# Side-chain swaps in an antibody Fv against a thioredoxin-like protein

The target, a thioredoxin-like fold domain-containing protein from Campylobacterales: MKTILLVSFLFGSILMIKEQSLLKTETMTYEKALAISKQNNKPIMLKLTANNCKFCLKMENEVLSDIGVKSLLDENFITVSFNVDKEALPLNLEKSITPTFVFVDKNEKITSKLPGSWSKKDFIELLNNRI

The starting Fv: VH: QVQLKQSGPGLVQPGGSLSITCTVSGFSLTDSNIHWVRQSPGKGLEWLGVISSSGSPSYNTPFTSRLSINKDNSKSQVFFKMNSLQSNDTAIYYCAREDGEGGLTMAYWGQGTLVTVSA VL: DIQMTQSPVILSVSPGERVSFSCRASQSILQQLHWYQQRTNGSPRLLIKYALLRESGIPSRFSGSGSGTDFTLSINSVESEDIADYYCQQQGGLPYTFGAGTKLELK

This is the structural model for those sequences.
């Protein structure tokens, strides 16, 4: 009797940990990114993409997948992705050309908009100018 | 070599329609966005719209009711059509390609098409 | 609409001189500012993108600076081929707008 109750309590705790882990792997929302931005004093980079966006794929494959770029982003920014064909955009942003990178400070001020795909060298320079 | 070649000049009567074909070479329309800009005699440059590499157009708000941008990737052609022209639509019309980064910058320009709306 | 004010209307200089072109936005456009050159009977040519970045193939004598509302294009040593009209363009807000231009001429 008592041994069965202890095992049931352990399974309940494991399920709560799994749910917490699943919540941590969910897509980053703008509201969560803003909370983390305020907590860690890091600006937000919004990555605006679209369905069938060839330049979005080029940017992912040639620039954003680079380990140096990933490290620069992870250390200095909170990255949030939006598909403009599937989602409403935050901050009253209008749909336009994709990809577009929008930089937002912890006070929700848009500090920069960078439409288009970028060479790795130029994108690193643009990121460094926004730290 | 990147080139954008536009169809020749036009004379349009008030209320008429304008059609310009921009034929591209040295790149694929599936890899580029194509912008349209006009320049009025003695006036400034005005951005009209863009067609994305995926074929989605975006228009400057005052033109949304009368402007249509389409393309045929296999023919390397972009089609600009504007309706209900008036005398203040007299301008040189340009197609332009971005700098190869897929943005809103306009790095490569066609030769321009002079369009005159008769008074 | 965001108004782009360019000054002066005309710049007259000798070859080898340094020149600066001013562009002012009616409200902050961050760094969403591009510069174009247009020679007589030519199409516009992109020089500087996003206020600071020189387009590929543009001579190093051209540079851009500024952020917010005040922007400058500079040529550190003018050459005769630089005779043209120069336009700034903003992409900080719709509709995208151009300045009226500054004419560069040689004395």
């Amino acid at each position: 009797m008592k041994t069965i109750l202890l095992v049931s309590f352990l399974f309940g705790s494991i399920l709560m940990i799994k749910e917490q882990s699943l919540l941590k792997t969910e897509t980053m929302t703008y509201e969560k990114a803003l909370a983390i931005s305020k907590q860690n004093n890091k600006p937000i980079m919004l990555k605006l993409t679209a369905n069938n966006c060839k330049f979005c794929l080029k940017m992912e494959n040639e620039v954003l997948s680079d380990i140096g770029v990933k490290s620069l982003l992870d250390e200095n920014f909170i990255t949030v992705s939006f598909n403009v064909d599937k989602e409403a955009l935050p901050l009253n942003l209008e749909k336009s050309i994709t990809p577009t990178f929008v930089f937002v400070d912890k006070n929700e001020k848009i500090t920069s908009k960078l439409p288009g795909s970028w060479s790795k060298k130029d994108f690193i320079e643009l990121l460094n100018n926004r730290i | 070599q990147v080139q954008l070649k536009q169809s020749g000049p036009g004379l349009v009567q008030p209320g008429g329609s304008l059609s310009i074909t921009c034929t591209v070479s040295g790149f694929s329309l599936t890899d580029s966005n194509i912008h349209w800009v006009r320049q009025s005699p003695g006036k400034g440059l005005e951005w009209l719209g863009v067609i994305s590499s995926s074929g989605s157009p975006s228009y400057n708000t005052p033109f949304t009711s009368r402007l249509s941008i389409n393309k045929d990737n296999s023919k390397s052609q972009v089609f600009f059509k504007m309706n209900s022209l008036q005398s203040n639509d007299t301008a040189i019309y340009y197609c332009a390609r971005e700098d190869g980064e897929g943005g809103l910058t306009m790095a490569y320009w066609g030769q321009g098409t002079l369009v005159t709306v008769s008074a | 609409d965001i108004q782009m004010t360019q000054s002066p209307v005309i710049l007259s200089v000798s070859p080898g001189e340094r020149v600066s072109f001013s562009c002012r936005a009616s409200q902050s456009i961050l760094q969403q500012l591009h510069w174009y050159q247009q020679r007589t009977n030519g199409s516009p040519r992109l020089l500087i993108k996003y206020a600071l970045l020189r387009e590929s193939g543009i001579p190093s004598r051209f540079s851009g600076s500024g952020s917010g509302t005040d922007f400058t294009l500079s040529i550190n040593s003018v050459e005769s081929e630089d005779i043209a009209d120069y336009y700034c363009q903003q992409q900080g807000g719709l509709p995208y707008t151009f300045g009226a231009g500054t004419k560069l001429e040689l004395k």

All structures and outcomes here were predicted by computation, and none was measured. Residues are numbered sequentially along each chain, not by an antibody scheme.

The site spanned helices, loops and a strand of the target. At the start, the heavy chain engaged target Lys54, Ile97, Pro115 and Ser117. The light chain lay along target Ile110 to Pro115 and reached Trp118 and Arg130. The starting Fv served as the first running best.

## Heavy-chain Asp31Lys + Gly102Lys + Leu104Tyr

Asp31Lys + Gly102Lys + Leu104Tyr was predicted to weaken binding. Heavy-chain Asp31 had formed a salt bridge with target Lys54. In CDR-H3, Gly102 had grazed the target and Leu104 had rested against target Ile97 and Pro115. The candidate had no reliable pose. Charge repulsion and crowding were both plausible, but could not be separated.

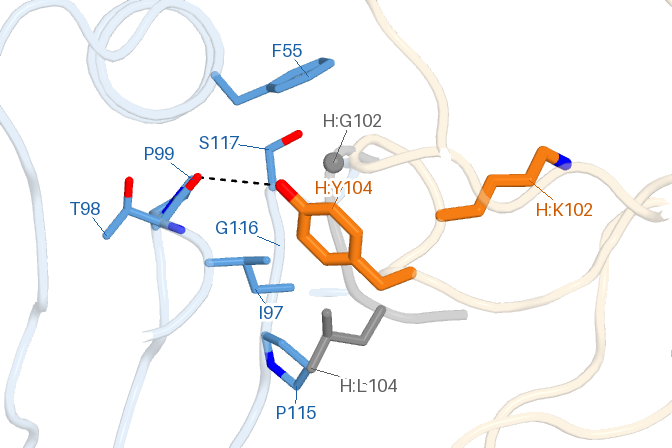
Heavy-chain Leu104Tyr and Gly102Lys near target Phe55, Ile97, Pro115 and Ser117, with old side chains gray, new ones orange and target residues blue. Each close-up shows one of several predicted models, with close polar atoms joined by dashes; the text follows the consensus of the predictions, so the two can differ.

## Heavy-chain Ser32Leu + Gly103Phe + light-chain Leu94Phe

In predicted binding, the Ser32Leu + Gly103Phe + Leu94Phe candidate underperformed the running best. Heavy-chain Ser32 had only brushed target Phe55, heavy-chain Gly103 target Ile97, Pro115 and Gly116, and light-chain Leu94 target Glu94. Larger hydrophobic residues can fill such gaps, but here the complex could not be modelled confidently.

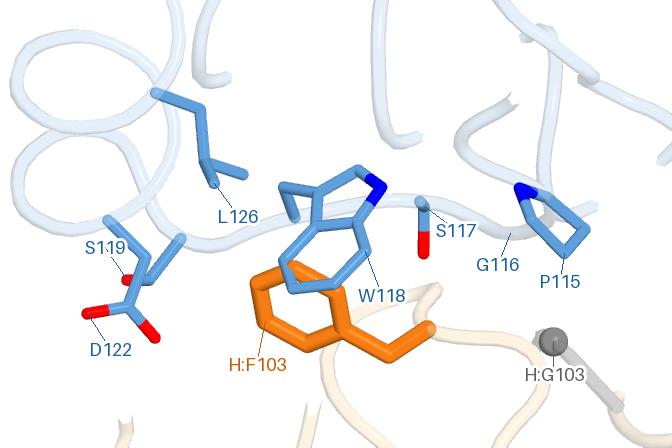
Heavy-chain Gly103Phe, laid onto the earlier pose, near target Pro115 to Ser119.

## Heavy-chain Asn33Phe

Engineered into the running best, Asn33Phe loosened predicted binding. Asn33 of CDR-H1 had sat against target Ile97, and no dependable pose emerged after the swap. Phenylalanine suits an isoleucine neighbor chemically, so its size may have been the difficulty.

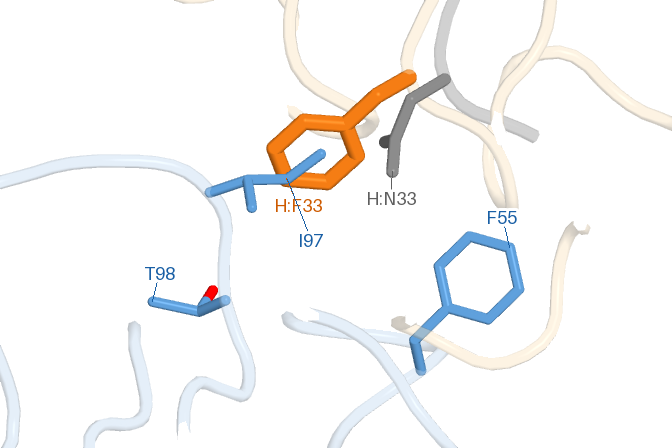
Heavy-chain Asn33Phe, overlaid on the earlier pose, with target Phe55, Ile97 and Thr98.

## Light-chain Leu52Phe

Carrying Leu52Phe, the binder was expected to attach far more firmly. Leu52 of CDR-L2 had made no steady contact, whereas the phenylalanine lay against Glu125, Leu126 and Asn129 on a target helix. Light-chain Gln31 also gained a hydrogen bond to target Asn129. The longer, flat side chain probably covered surface that leucine could not reach. This candidate became the running best.

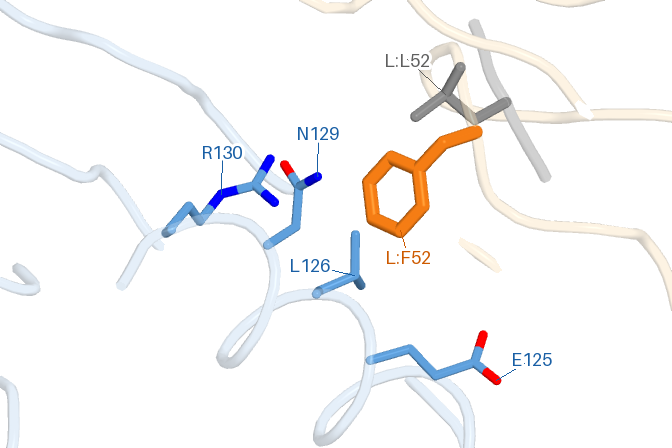
Light-chain Leu52Phe with target Glu125, Leu126, Asn129 and Arg130.

## Heavy-chain Asp31Leu

Asp31Leu was predicted to strongly disfavor complex formation. The salt bridge from CDR-H1 to target Lys54 disappeared, and the leucine only skimmed target Phe55. Although similar in shape to aspartate, leucine apparently offered too little packing to replace the charge pair.

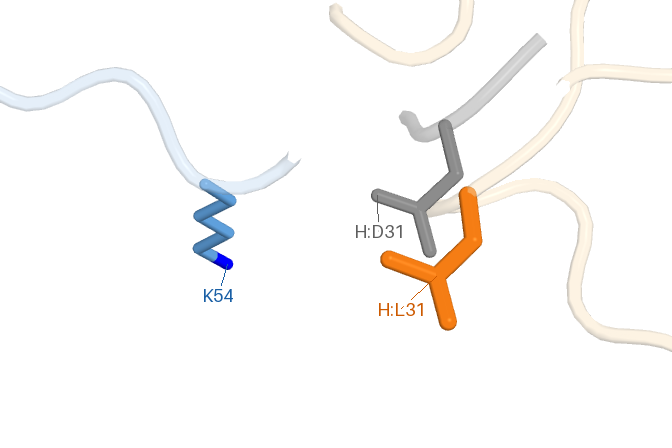
Heavy-chain Asp31Leu beside target Lys54.

## Light-chain Leu30Thr

For Leu30Thr, the direction of predicted binding was steeply downward. Leu30 of CDR-L1 had pressed against Thr111 and Ser112 on the target strand, while threonine made only glancing contact from Ile110 to Lys113. Heavy-chain Glu101 also lost its packing against target Phe55. The shorter, more polar side chain may have let the whole Fv shift.

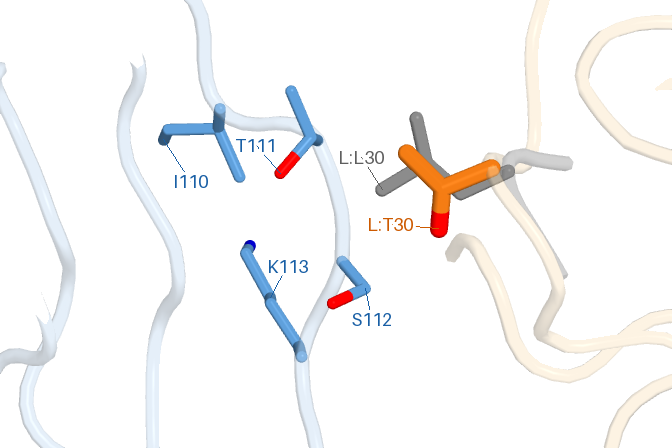
Light-chain Leu30Thr along target Ile110 to Lys113.

## Heavy-chain Leu104Pro

Leu104Pro greatly weakened predicted binding. The leucine had nestled against target Ile97, Pro115 and Gly116, and the candidate could not be placed with confidence. Proline has less reach, restricts the backbone and lacks an amide hydrogen, any of which could have disturbed CDR-H3 at this hydrophobic patch.

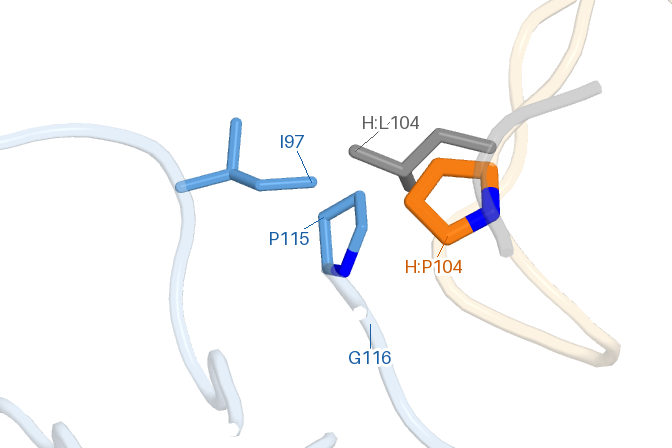
Heavy-chain Leu104Pro with target Ile97, Pro115 and Gly116.

## Heavy-chain Gly103Phe

The Gly103Phe candidate's computed binding fell far short of the running best. The glycine had lightly touched target Pro115, Ser117 and Trp118. Now tested alone, the swap again left the pose uncertain. This part of CDR-H3 probably lacked room for a ring, or needed a backbone shape that glycine adopts more easily.

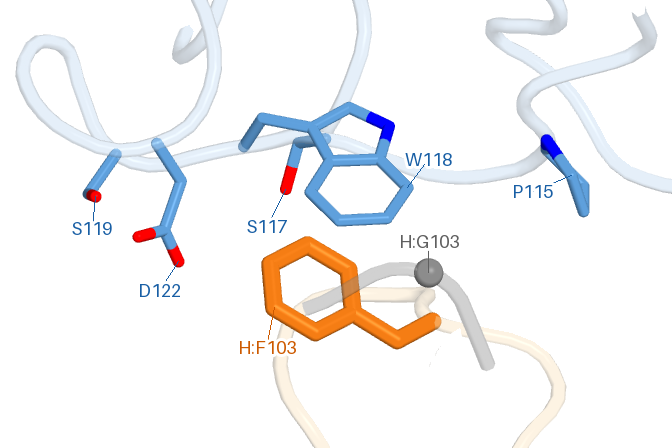
Heavy-chain Gly103Phe near target Pro115, Ser117, Trp118 and Asp122.

## Light-chain Leu30Asn

Introduced into the running best, Leu30Asn loosened modelled binding. Asparagine kept the leucine's packing against target Thr111 but not Ser112. Together with the threonine result, this suggested that the strand preferred a sizeable nonpolar partner despite its own hydroxyl side chains.

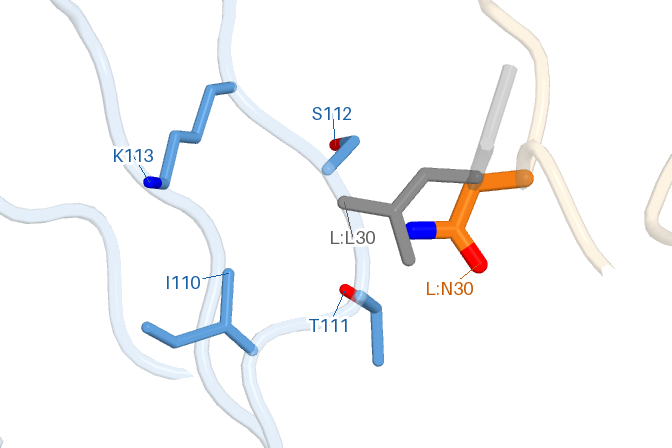
Light-chain Leu30Asn along target Ile110 to Lys113.

## Light-chain Lys49Leu

With Lys49Leu, the binder was expected to hold the target far less firmly. Lys49, a framework residue, had formed a salt bridge with target Asp122. No trustworthy pose remained to inspect, but leaving that aspartate without its positive partner was a likely cost.

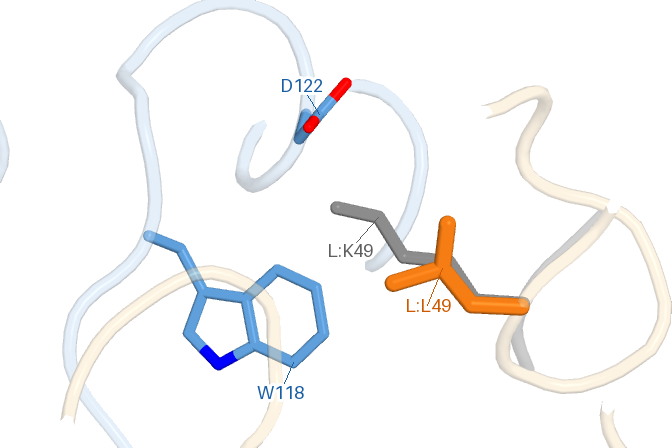
Light-chain Lys49Leu with target Trp118 and Asp122.

## Light-chain Leu53Phe

Leu53Phe strongly disfavored complex formation in the prediction. Leu53 of CDR-L2 had fitted against target Trp118, Asp122, Glu125 and Leu126, and the candidate's placement was unresolved. Unlike neighboring position 52, this position was already well packed with leucine, so a ring may have crowded the target helix.

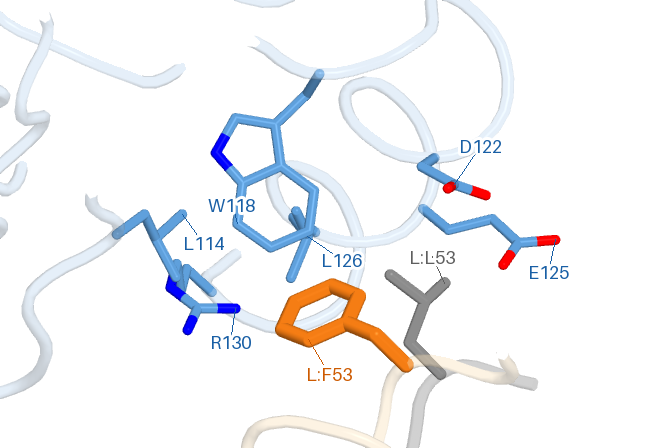
Light-chain Leu53Phe, laid onto the earlier pose, near target Trp118, Asp122, Glu125 and Leu126.

## Heavy-chain Gly100Phe

Gly100Phe sent predicted binding sharply upward. The glycine's backbone had hydrogen-bonded to both the backbone and side chain of target Ser117. Phenylalanine kept the bond between backbones and added packing against target Phe55. Contact between the aromatic rings probably outweighed the lost bond. The swap joined light-chain Leu52Phe in the running best.

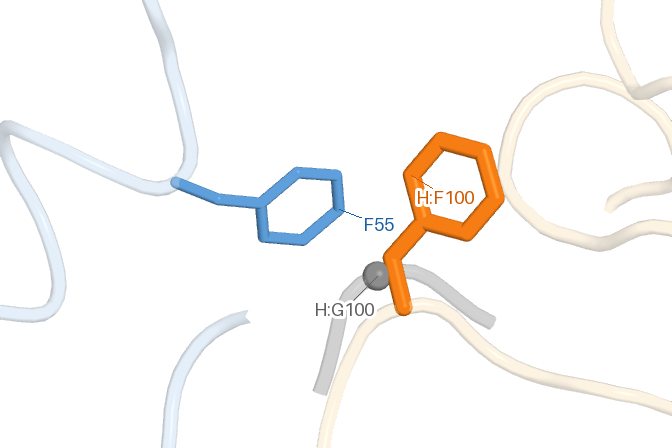
Heavy-chain Gly100Phe beside target Phe55.

## Heavy-chain Ser54Asp + Thr105Arg + Ala107Asp

Ser54Asp + Thr105Arg + Ala107Asp strengthened predicted binding. None of these positions steadily touched the target before or after, so their own contacts did not explain the gain. Elsewhere, backbone hydrogen bonds appeared between heavy-chain Gly103 and target Ser117, and between heavy-chain Leu104 and target Pro115. Light-chain Tyr50 and Leu53 lost packing against target Leu114 and Trp118, respectively. The swaps may have adjusted the shape of CDR-H3, though none could be credited alone. All three were carried forward.

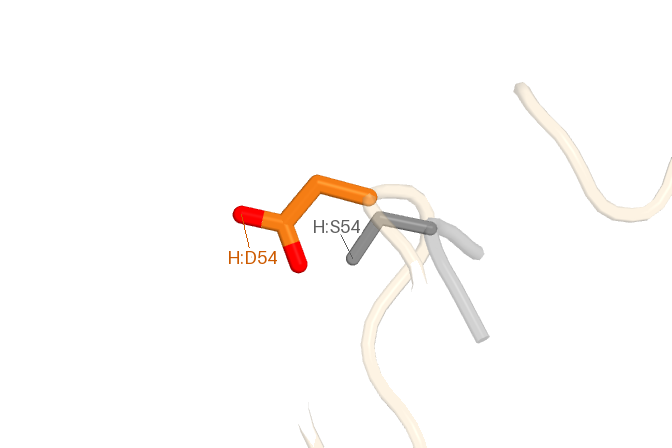
Heavy-chain Ser54Asp, with no target residue close enough to draw.

## Heavy-chain Gly103Glu + light-chain Leu30Lys + Leu53Ser

The Gly103Glu + Leu30Lys + Leu53Ser candidate trailed the running best by a wide margin in predicted binding. Heavy-chain Gly103 had bonded to the backbone of target Ser117. Light-chain Leu30 had covered target Ile110 to Ser112, and light-chain Leu53 had met target Asp122, Glu125 and Leu126. Without a credible pose, crowding in CDR-H3 could not be distinguished from lost nonpolar packing.

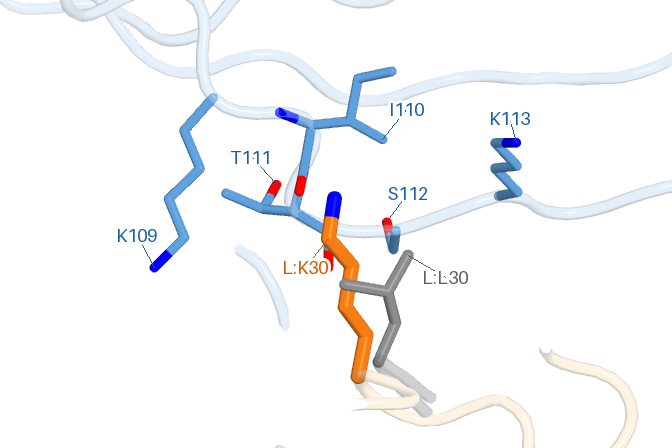
Light-chain Leu30Lys, overlaid on the earlier pose, along target Lys109 to Lys113.

## Light-chain Leu30Phe + Gln32Asn + Leu53Ile

Built into the running best, Leu30Phe + Gln32Asn + Leu53Ile roughly preserved predicted binding. On the light chain, Phe30 extended the strand packing to target Lys113, and Asn32 hydrogen-bonded to that residue's backbone, where glutamine had made only slight contact. Ile53 kept target Asp122 and Leu126 but lost Glu125, while light-chain Tyr50 regained target Leu114. Gains and losses may have cancelled, and the swaps were not kept.

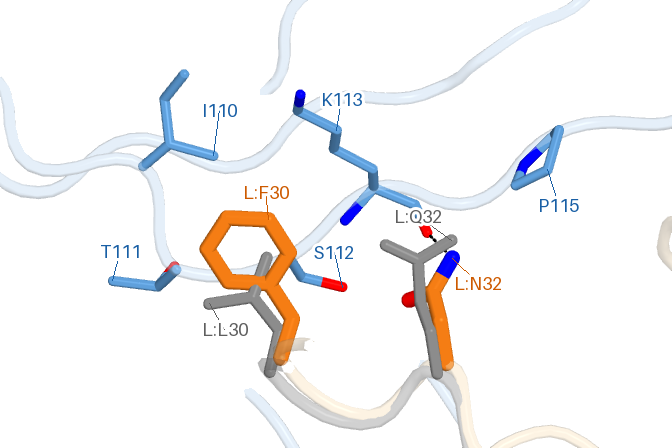
Light-chain Leu30Phe and Gln32Asn with target Ile110 to Lys113 and Pro115.

## Heavy-chain Asp31Met + Glu101Lys + light-chain Gln32Asn

Carrying Asp31Met + Glu101Lys + Gln32Asn, the binder was expected to attach less firmly. Heavy-chain Met31 lay against target Lys54 and Phe55 but lost the salt bridge. Heavy-chain Glu101 had paired with target Lys58 and touched Phe55; lysine gave up both interactions and set a positive charge against Lys58. Light-chain Asn32 merely grazed target Lys113 this time, and light-chain Tyr50 again picked up target Leu114. The lost charge pairs seemed the likeliest cause, although no swap was isolated.

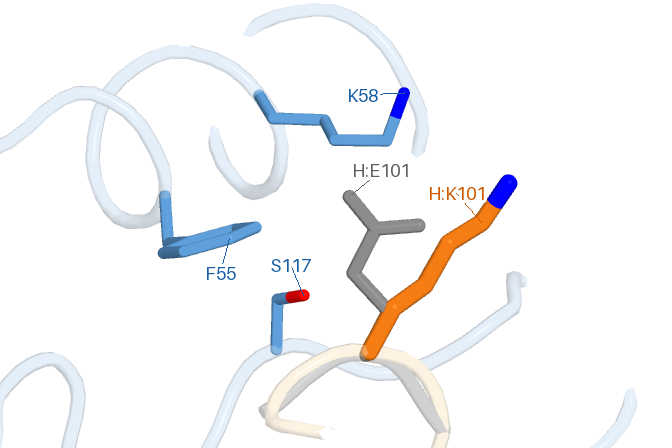
Heavy-chain Glu101Lys with target Phe55, Lys58 and Ser117.

## The resulting design

The overall best combined light-chain Leu52Phe with heavy-chain Ser54Asp + Gly100Phe + Thr105Arg + Ala107Asp. Its predicted binding was far better than that of the starting Fv, and its interface was modelled with confidence.

Its sequence: VH: QVQLKQSGPGLVQPGGSLSITCTVSGFSLTDSNIHWVRQSPGKGLEWLGVISSDGSPSYNTPFTSRLSINKDNSKSQVFFKMNSLQSNDTAIYYCAREDFEGGLRMDYWGQGTLVTVSA VL: DIQMTQSPVILSVSPGERVSFSCRASQSILQQLHWYQQRTNGSPRLLIKYAFLRESGIPSRFSGSGSGTDFTLSINSVESEDIADYYCQQQGGLPYTFGAGTKLELK

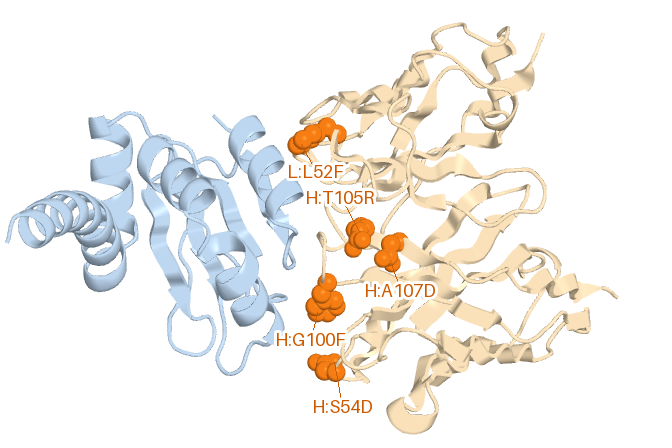
The whole final complex, with the target pale blue, the binder pale orange and side chains that differ from the start as orange spheres.

## What this target wants from a binder

The predictions favored aromatic rings where they added new packing: light-chain Phe52 against target Leu126 and Asn129, and heavy-chain Phe100 against target Phe55. They also favored complementary charges, with heavy-chain Asp31 facing target Lys54 and light-chain Lys49 facing target Asp122. Heavy-chain Glu101 opposite target Lys58 fitted this pattern on less direct evidence.

In CDR-H3, the favored arrangement bonded backbone to backbone with target Pro115 and Ser117, keeping glycines at 102 and 103 and a leucine at 104 against target Ile97 and Pro115. Heavy-chain Asp54, Arg105 and Asp107 were supported only as a group. On the light chain, position 30 suited a sizeable hydrophobic residue and position 53 an aliphatic one. Leucine served at both, with phenylalanine and isoleucine, respectively, tolerated in a combined swap. Light-chain Tyr50 against target Pro115 and Trp118, and Gln31 bonding to target Asn129 and Arg130, completed the interface but were never varied.

The predictions argued against breaking the salt bridges, small polar residues at light-chain 30, proline at heavy-chain 104, and phenylalanine at heavy-chain 33, heavy-chain 103 or light-chain 53.